# Fitting a nanobody to a UspA domain

How can one binder satisfy oily side chains, charged groups and backbone hydrogen-bonding sites that lie side by side? That is the problem posed by this surface of a UspA domain-containing protein from an unclassified Imperialibacter. Every structure here is a computer model, and every binding outcome is predicted from such models rather than measured.

Target sequence: MKTILVPADFTSNTIKVAQEAVQAFECDIRLLFVHAFNMPDSEQDLLFGSYRNENRKYVSPEFLKELEDLKDVFSYKVKNVIVDFFYGTTPMLFSSYLDYYDVSLIVYSSEQSFGDLSANSVDMRTLIRQSECKSVDIDSSAIFQSLSTPFARI

Starting nanobody: QVQLQESGGGLVQAGGSLRLSCAASGTIFRIDAMGWYRQAPGKERELVASIPPGGGTSYADSVKGRFTISRDNAKNTVYLQMNSLKPEDTAVYYCAVSVRLGALDPSYKDYWGQGTQVTVSS

Modelled complex:
């Protein structure tokens, strides 16, 4: 089973990126959707208490419905789906995070924008470019560009 | 329900070392953040060290360079290596973990150990 990280802005664009990633692989897949946040000035309570739970609001019911639909359509291949937050700004922290989840590949879109979700949002594309993990931009890879057809007839 | 089992506390002379450990067990979807707090008599509980699942560590200024936090994710266990101990490190040390509530919900619930006494004699 391969773990694919999809940077998440929690819109339908995230689902489109995930769908293209799933269609490119023949193996069993775990999808890990991640948004990166900066750490607040109060470092001592960042990882405990209610701070992180406030960010749950960015994972809308509409996004979760689309995500559940994606999992159902590809249930023969998509065995697990996780929505998570990464709290950090550095390549070293991000590399440790990728190792924790045993991430095989990052699949993203150069058209995604993460800066408008929250004042504390971190641009995942910068972290990805600085990481040693394999990554694919669906907008610049020929193998993914043919898979961008809408999923409407299913 | 999650239970935390702390060990490794005790009495030590100044300049000595102790290693605390804390293992989480029970109904766990996933352990996220792990850490150690301490509370000295007459003082408020303070964060000593924390370690997220990605391994980026944070330390209180008073312990930087002397204490090292680490975690073993396969065993759901967090460790605190305490070197060059000082009398002002005397406190009850509490393990803390944040437990992931579900795969699609990035919400967490915090669990606390019962505490282990560390006493540093001069």

Numbering runs sequentially along each chain, without an antibody scheme. Each round mutates the template, the best nanobody so far.

## Around target Phe48 and Val83

What does p.Asp110Asn do? In the binder's CDR3, Asp110 rests against target Phe48 and hydrogen-bonds to the backbone of target Gly49. Predicted affinity increases, and this becomes the template. Asn110 keeps the packing and bonds to the Phe48 backbone instead. A neutral amide probably sits more comfortably than a charge beside this aromatic ring.

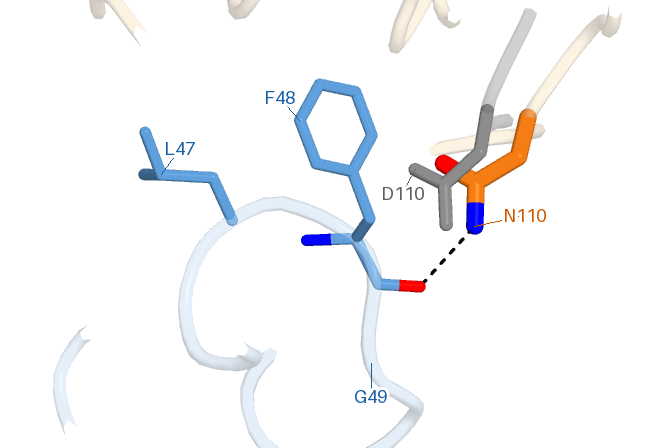
The p.Asp110Asn site with target Leu47, Phe48 and Gly49; close-ups show old side chains in gray, new ones in orange and target residues in blue. The close-ups each come from a single predicted structure, whose polar contacts are dashed; a bond that most other predictions lack is treated as absent in the text.

How does p.Arg100Glu/p.Ala103Ile fare? Both CDR3 residues hydrogen-bond to the backbone of target Val83, and Arg100 forms a salt bridge with target Asp84. The modelled interface deteriorates sharply, with no reliable binding arrangement. Glutamate may repel Asp84, or isoleucine may crowd the strand; the pair cannot be separated.

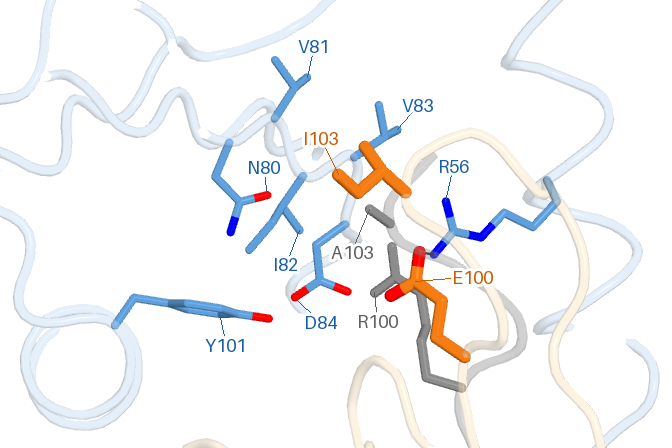
The p.Arg100Glu/p.Ala103Ile sites by target Ile82, Val83 and Asp84.

What follows from p.Gly35Ile/p.Pro106Glu? Binder Gly35, in CDR1, grazes target Phe48, while CDR3's Pro106 nestles against target Val59, Val83 and Phe85. The variant is a far poorer predicted binder, and its placement is uncertain. Putting a charge into that hydrophobic patch is a plausible cause, as is adding bulk at position 35.

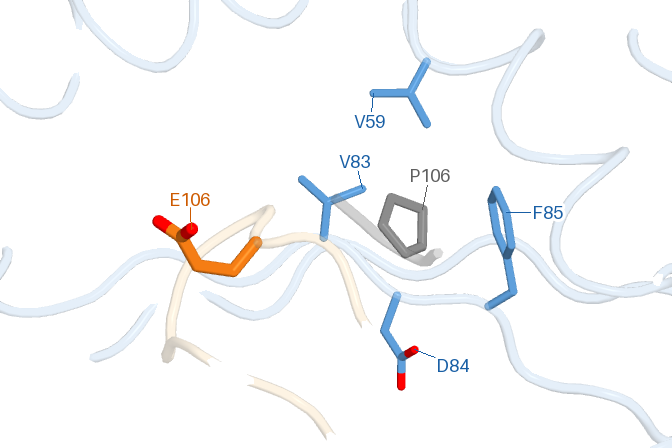
The p.Pro106Glu variant overlaid on the earlier pose, with target Val59, Val83, Asp84 and Phe85.

What happens with p.Tyr59Ile/p.Ser98His? CDR2's Tyr59 brushes target Gln44, and CDR3's Ser98 touches target Phe48 and hydrogen-bonds to target Arg52. Predicted affinity decreases steeply. Ile59 has no lasting partner, and His98 trades the Arg52 bond for one to the backbone of target Leu47. Packing also shifts elsewhere, suggesting that histidine may be too large here.

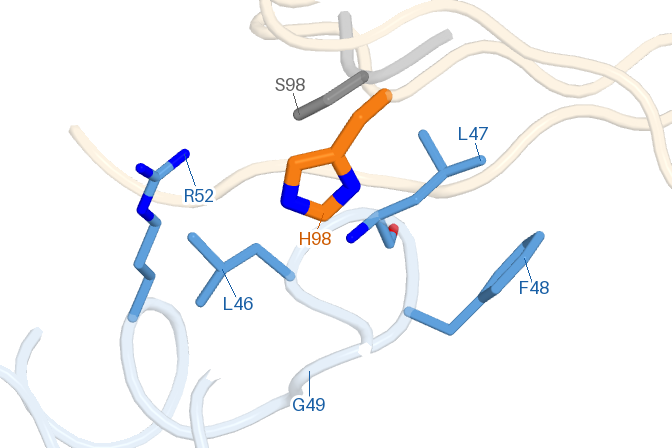
The p.Ser98His site with target Leu47, Phe48 and Arg52.

## CDR2 and the target's Tyr100 helix

What comes of p.Gly54Gln/p.Gly56Leu? Binder Gly54 only skims target Tyr100, and Gly56 has no consistent contact. The modelled interface improves, so both mutations join the template. Gln54 lies against Tyr100, while Leu56 still lacks a steady partner. Extra contact with the helix may explain the gain, though neither mutation is tested alone.

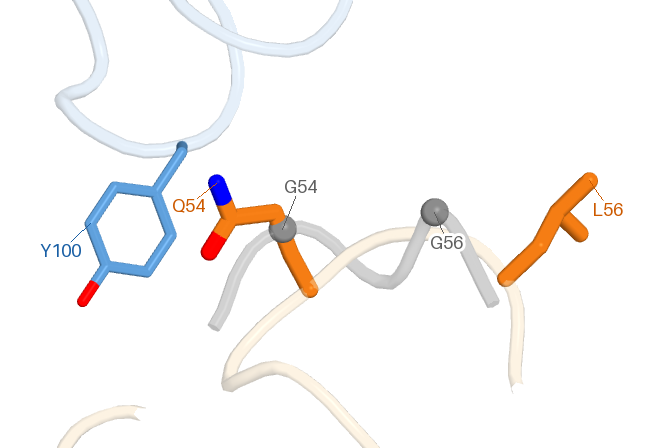
The p.Gly54Gln/p.Gly56Leu sites near target Tyr100.

How does p.Pro53Ile compare? Binder Pro53 leans on target Tyr100. Predicted affinity is essentially unchanged, and the template stays. Isoleucine meets the same ring, apparently supplying a comparable nonpolar surface.

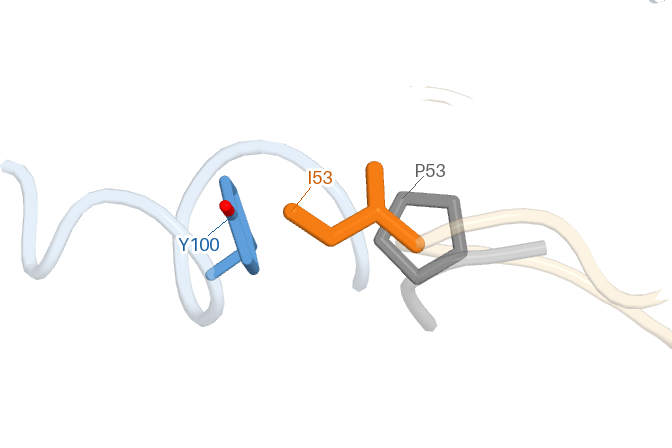
The p.Pro53Ile site beside target Tyr100.

## Around target Arg52 and Asp84

What is the effect of p.Pro106Leu/p.Tyr108Lys? Binder Pro106 contacts target Arg56, Val59, Val83 and Phe85. Binder Tyr108 lies along target Arg52, and its backbone bonds to target Asn53. The pair is predicted to impair binding severely. Leu106 retains proline's partners, but Lys108 loses tyrosine's and brings a positive charge near Arg52. Repulsion is a likely factor, and losing proline's rigidity may add to it.

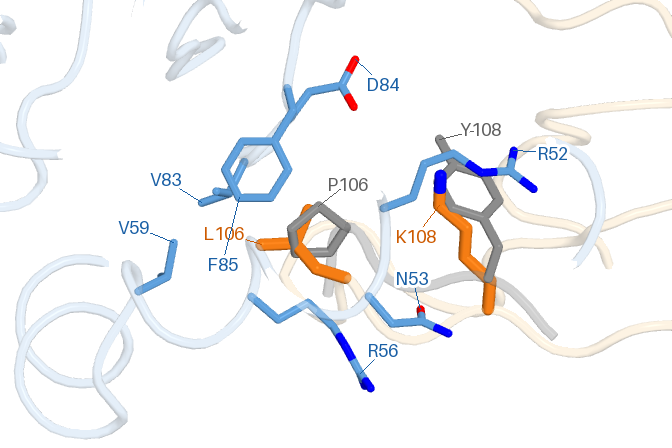
The p.Pro106Leu/p.Tyr108Lys sites with target Arg52, Asn53, Arg56, Val59, Val83 and Phe85.

What does p.Arg100Gln do by itself? Binder Arg100 bonds to the backbone of target Val83 and pairs with target Asp84. Predicted affinity decreases, and the mutation is set aside. Gln100 hardly reaches either residue. Binder Arg30 picks up a salt bridge to Asp84, but that seems insufficient in this template.

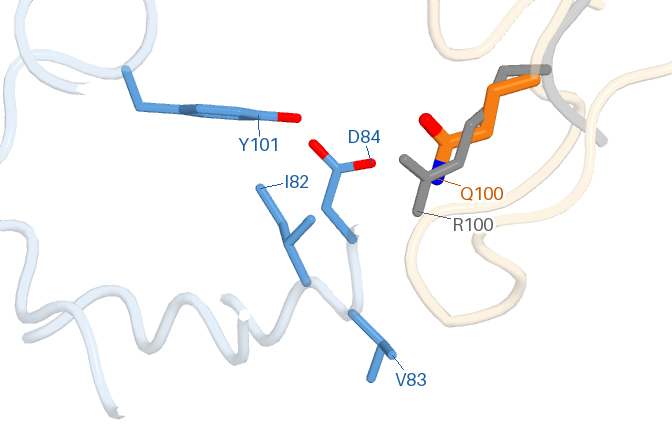
The p.Arg100Gln site with target Ile82, Val83, Asp84 and Tyr101.

How does p.Gln54Asn/p.Tyr108Met perform? Binder Gln54 rests on target Tyr100, while binder Tyr108 contacts target Arg52 and Asn53. This is a poorer predicted binder than the template. The shorter Asn54 leaves Tyr100 and just grazes target Leu93 and Ser96. Met108 keeps the backbone bond to Asn53 but loses the Arg52 packing, which a flat aromatic ring may provide better. Either loss could matter.

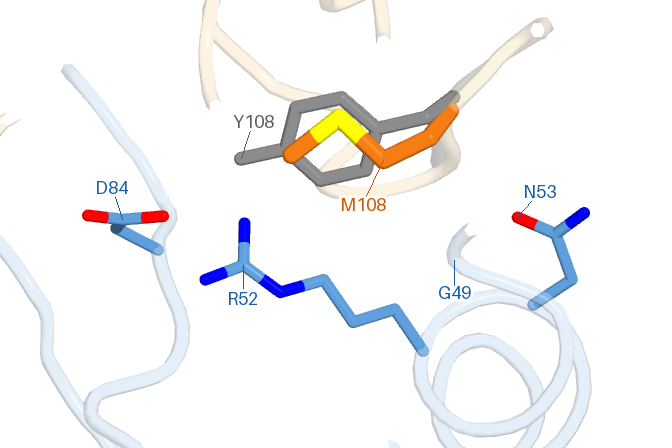
The p.Tyr108Met site with target Arg52, Asn53 and Asp84.

Where does p.Asp32Gln/p.Ala33Phe lead? In CDR1, Asp32 forms a salt bridge with target Arg52, and Ala33 fits against target Leu47 and Phe48. Predicted affinity decreases drastically, and no dependable complex emerges. Glutamine removes a complementary charge and phenylalanine may overfill a tight space, but their shares are unknown.

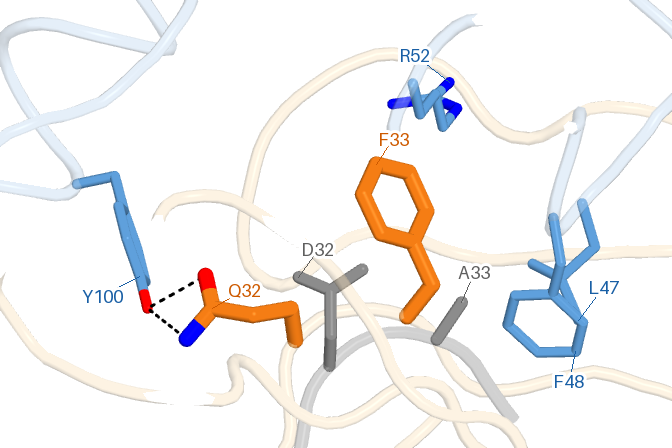
The p.Asp32Gln/p.Ala33Phe sites with target Leu47, Phe48 and Arg52.

What results from p.Arg100Ile/p.Asn110Val? Binder Arg100 engages target Val83 and Asp84, while binder Asn110 touches target Phe48 and bonds to its backbone. The modelled interface deteriorates. Ile100 merely brushes target Arg52, Val110 keeps only the packing, and binder Ser98 loses its bond to Arg52. Neither new side chain can hydrogen-bond, which probably contributes.

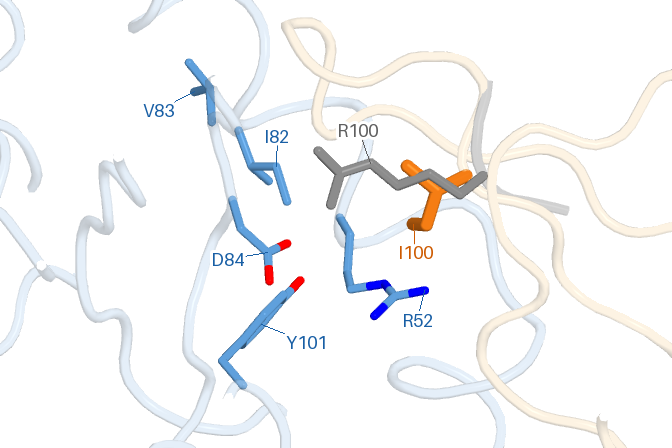
The p.Arg100Ile site with target Arg52, Val83 and Asp84.

## The flanks of CDR2 and the start of CDR3

What does p.Ser58Asn/p.Leu101Arg bring? CDR2's Ser58 hydrogen-bonds to target Glu43, and CDR3's Leu101 has no regular partner. The pair is predicted to improve binding and is carried forward. Asn58 scarcely meets Glu43 and Arg101 makes no stable contact, so their own contacts do not explain the result. Binder Asp105 and Ser107 gain packing against target Arg56, perhaps through a shift in the loop.

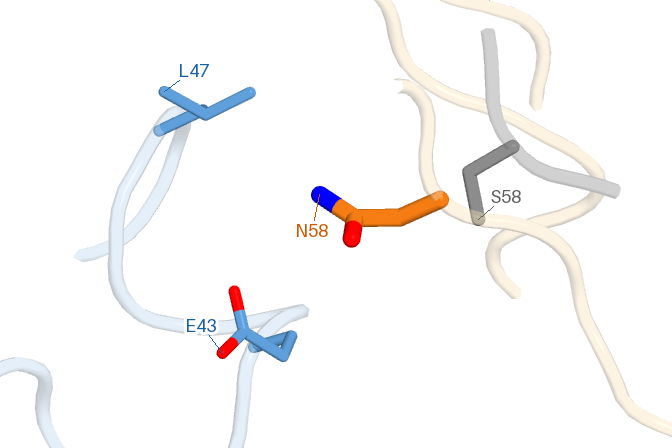
The p.Ser58Asn site with target Glu43 and Leu47.

How does p.Pro52Met/p.Arg100Gln turn out? Binder Pro52 sits against target Leu47, and binder Arg100 still engages target Val83 and Asp84. Predicted affinity increases, and both mutations enter the template. Met52 lightly touches target Arg52, while Gln100 keeps the Val83 backbone bond without the salt bridge. Binder Arg30 gains a hydrogen bond to target Tyr100, and binder Gln54 moves from that ring to target Ser96. Since p.Arg100Gln alone lowered predicted affinity earlier, its effect may depend on Met52 or the newer template.

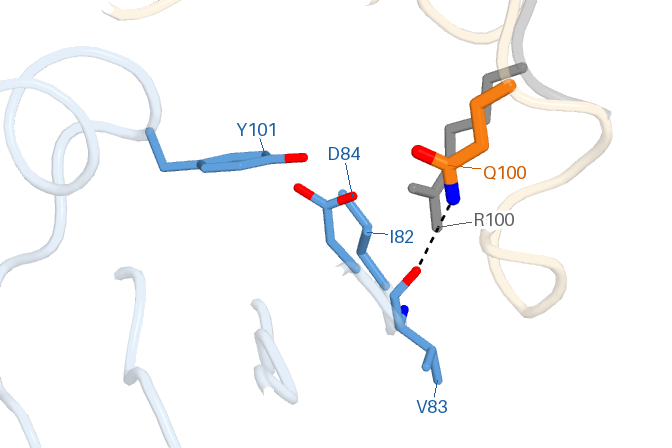
The p.Arg100Gln site with target Ile82, Val83, Asp84 and Tyr101.

## Contacts with the target's helices and strand

What happens under p.Asp105Asn/p.Tyr108His? Binder Asp105 forms a salt bridge with target Arg56, and binder Tyr108 contacts target Arg52 and Asn53. The modelled interface deteriorates greatly, leaving no trustworthy pose. Neutralizing the aspartate and shrinking the ring could each weaken the hold on these arginines.

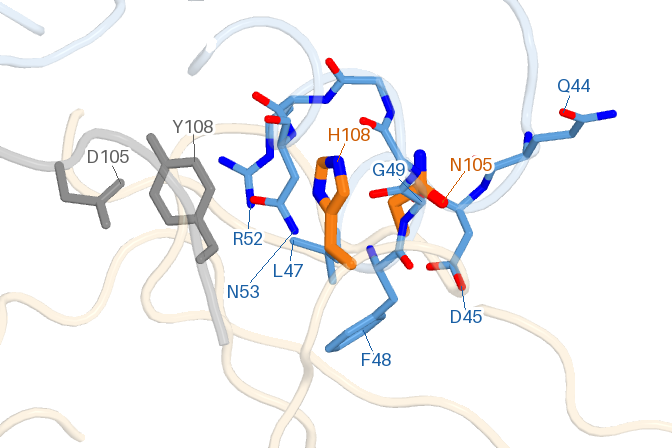
The p.Asp105Asn/p.Tyr108His variant overlaid on the earlier pose, with target Phe48, Tyr51, Arg52 and Asn53.

What does p.Pro53Ile do in the present template? Binder Pro53 still leans on target Tyr100. This time the mutation is predicted to impair binding and is dropped. Ile53 touches the ring as before, but binder Arg30 loses its hydrogen bond to it. The earlier template lacked that bond, which may explain why the swap was neutral there.

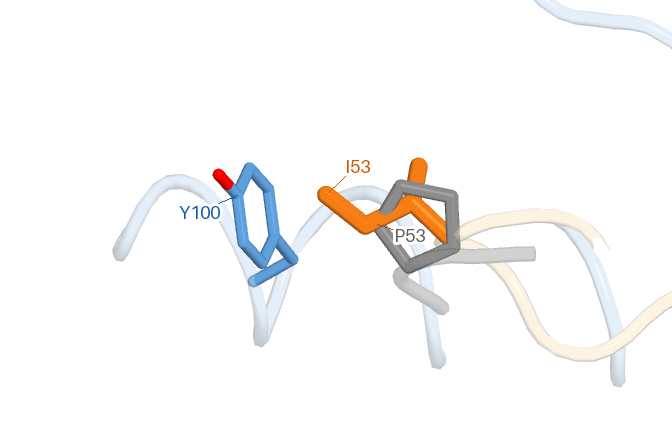
The p.Pro53Ile site beside target Tyr100.

What is the result of p.Ala103Ser? Binder Ala103 pairs backbone to backbone with target Val83. Predicted affinity stays about level, so the template is retained. Ser103 preserves the pairing and adds a bond to the backbone of target Val81, whose benefit may be offset by the cost of taking a hydroxyl out of water.

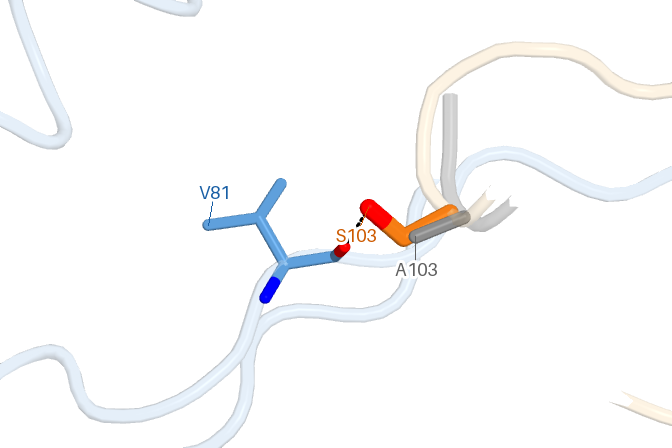
The p.Ala103Ser site beside target Val81.

## The complete interface

The best design carries p.Pro52Met/p.Gly54Gln/p.Gly56Leu/p.Ser58Asn/p.Arg100Gln/p.Leu101Arg/p.Asp110Asn. It is a far better predicted binder than the starting nanobody, and its interface is modelled with confidence.

Final nanobody: QVQLQESGGGLVQAGGSLRLSCAASGTIFRIDAMGWYRQAPGKERELVASIMPQGLTNYADSVKGRFTISRDNAKNTVYLQMNSLKPEDTAVYYCAVSVQRGALDPSYKNYWGQGTQVTVSS

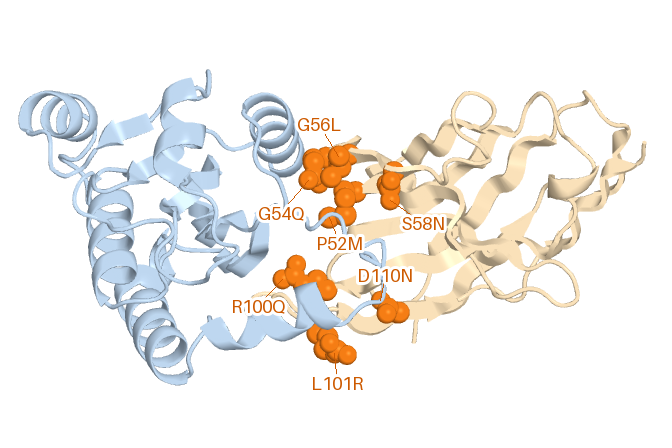
The final complex, with the target in pale blue, the binder in pale orange and side chains that differ from the start as orange spheres.

## What this target wants

The predictions favor acidic binder residues at 32 and 105, opposite target Arg52 and Arg56, with Ser98 and aromatic Tyr108 also engaging Arg52. Along the target's strand, they favor binder Pro106 in the Val59, Val83 and Phe85 patch, and alanine or serine at 103 for backbone pairing. Binder position 100 does best when it hydrogen-bonds to Val83, through arginine or, in the right context, glutamine. Binder Arg30 supplies the final salt bridge to target Asp84.

Near target Leu47 and Phe48, the models favor small binder residues at 33 and 35 and a neutral amide at 110. Along the target helix from Leu93 to Tyr100, they favor binder Pro53, Gln54 and Leu56.

They argue against placing like charges together, putting charge into the hydrophobic patch, adding bulk beside Phe48 and replacing Tyr108. These warnings come from paired mutations, so the individual causes remain inferences, and any mutation needs reassessing when the template changes.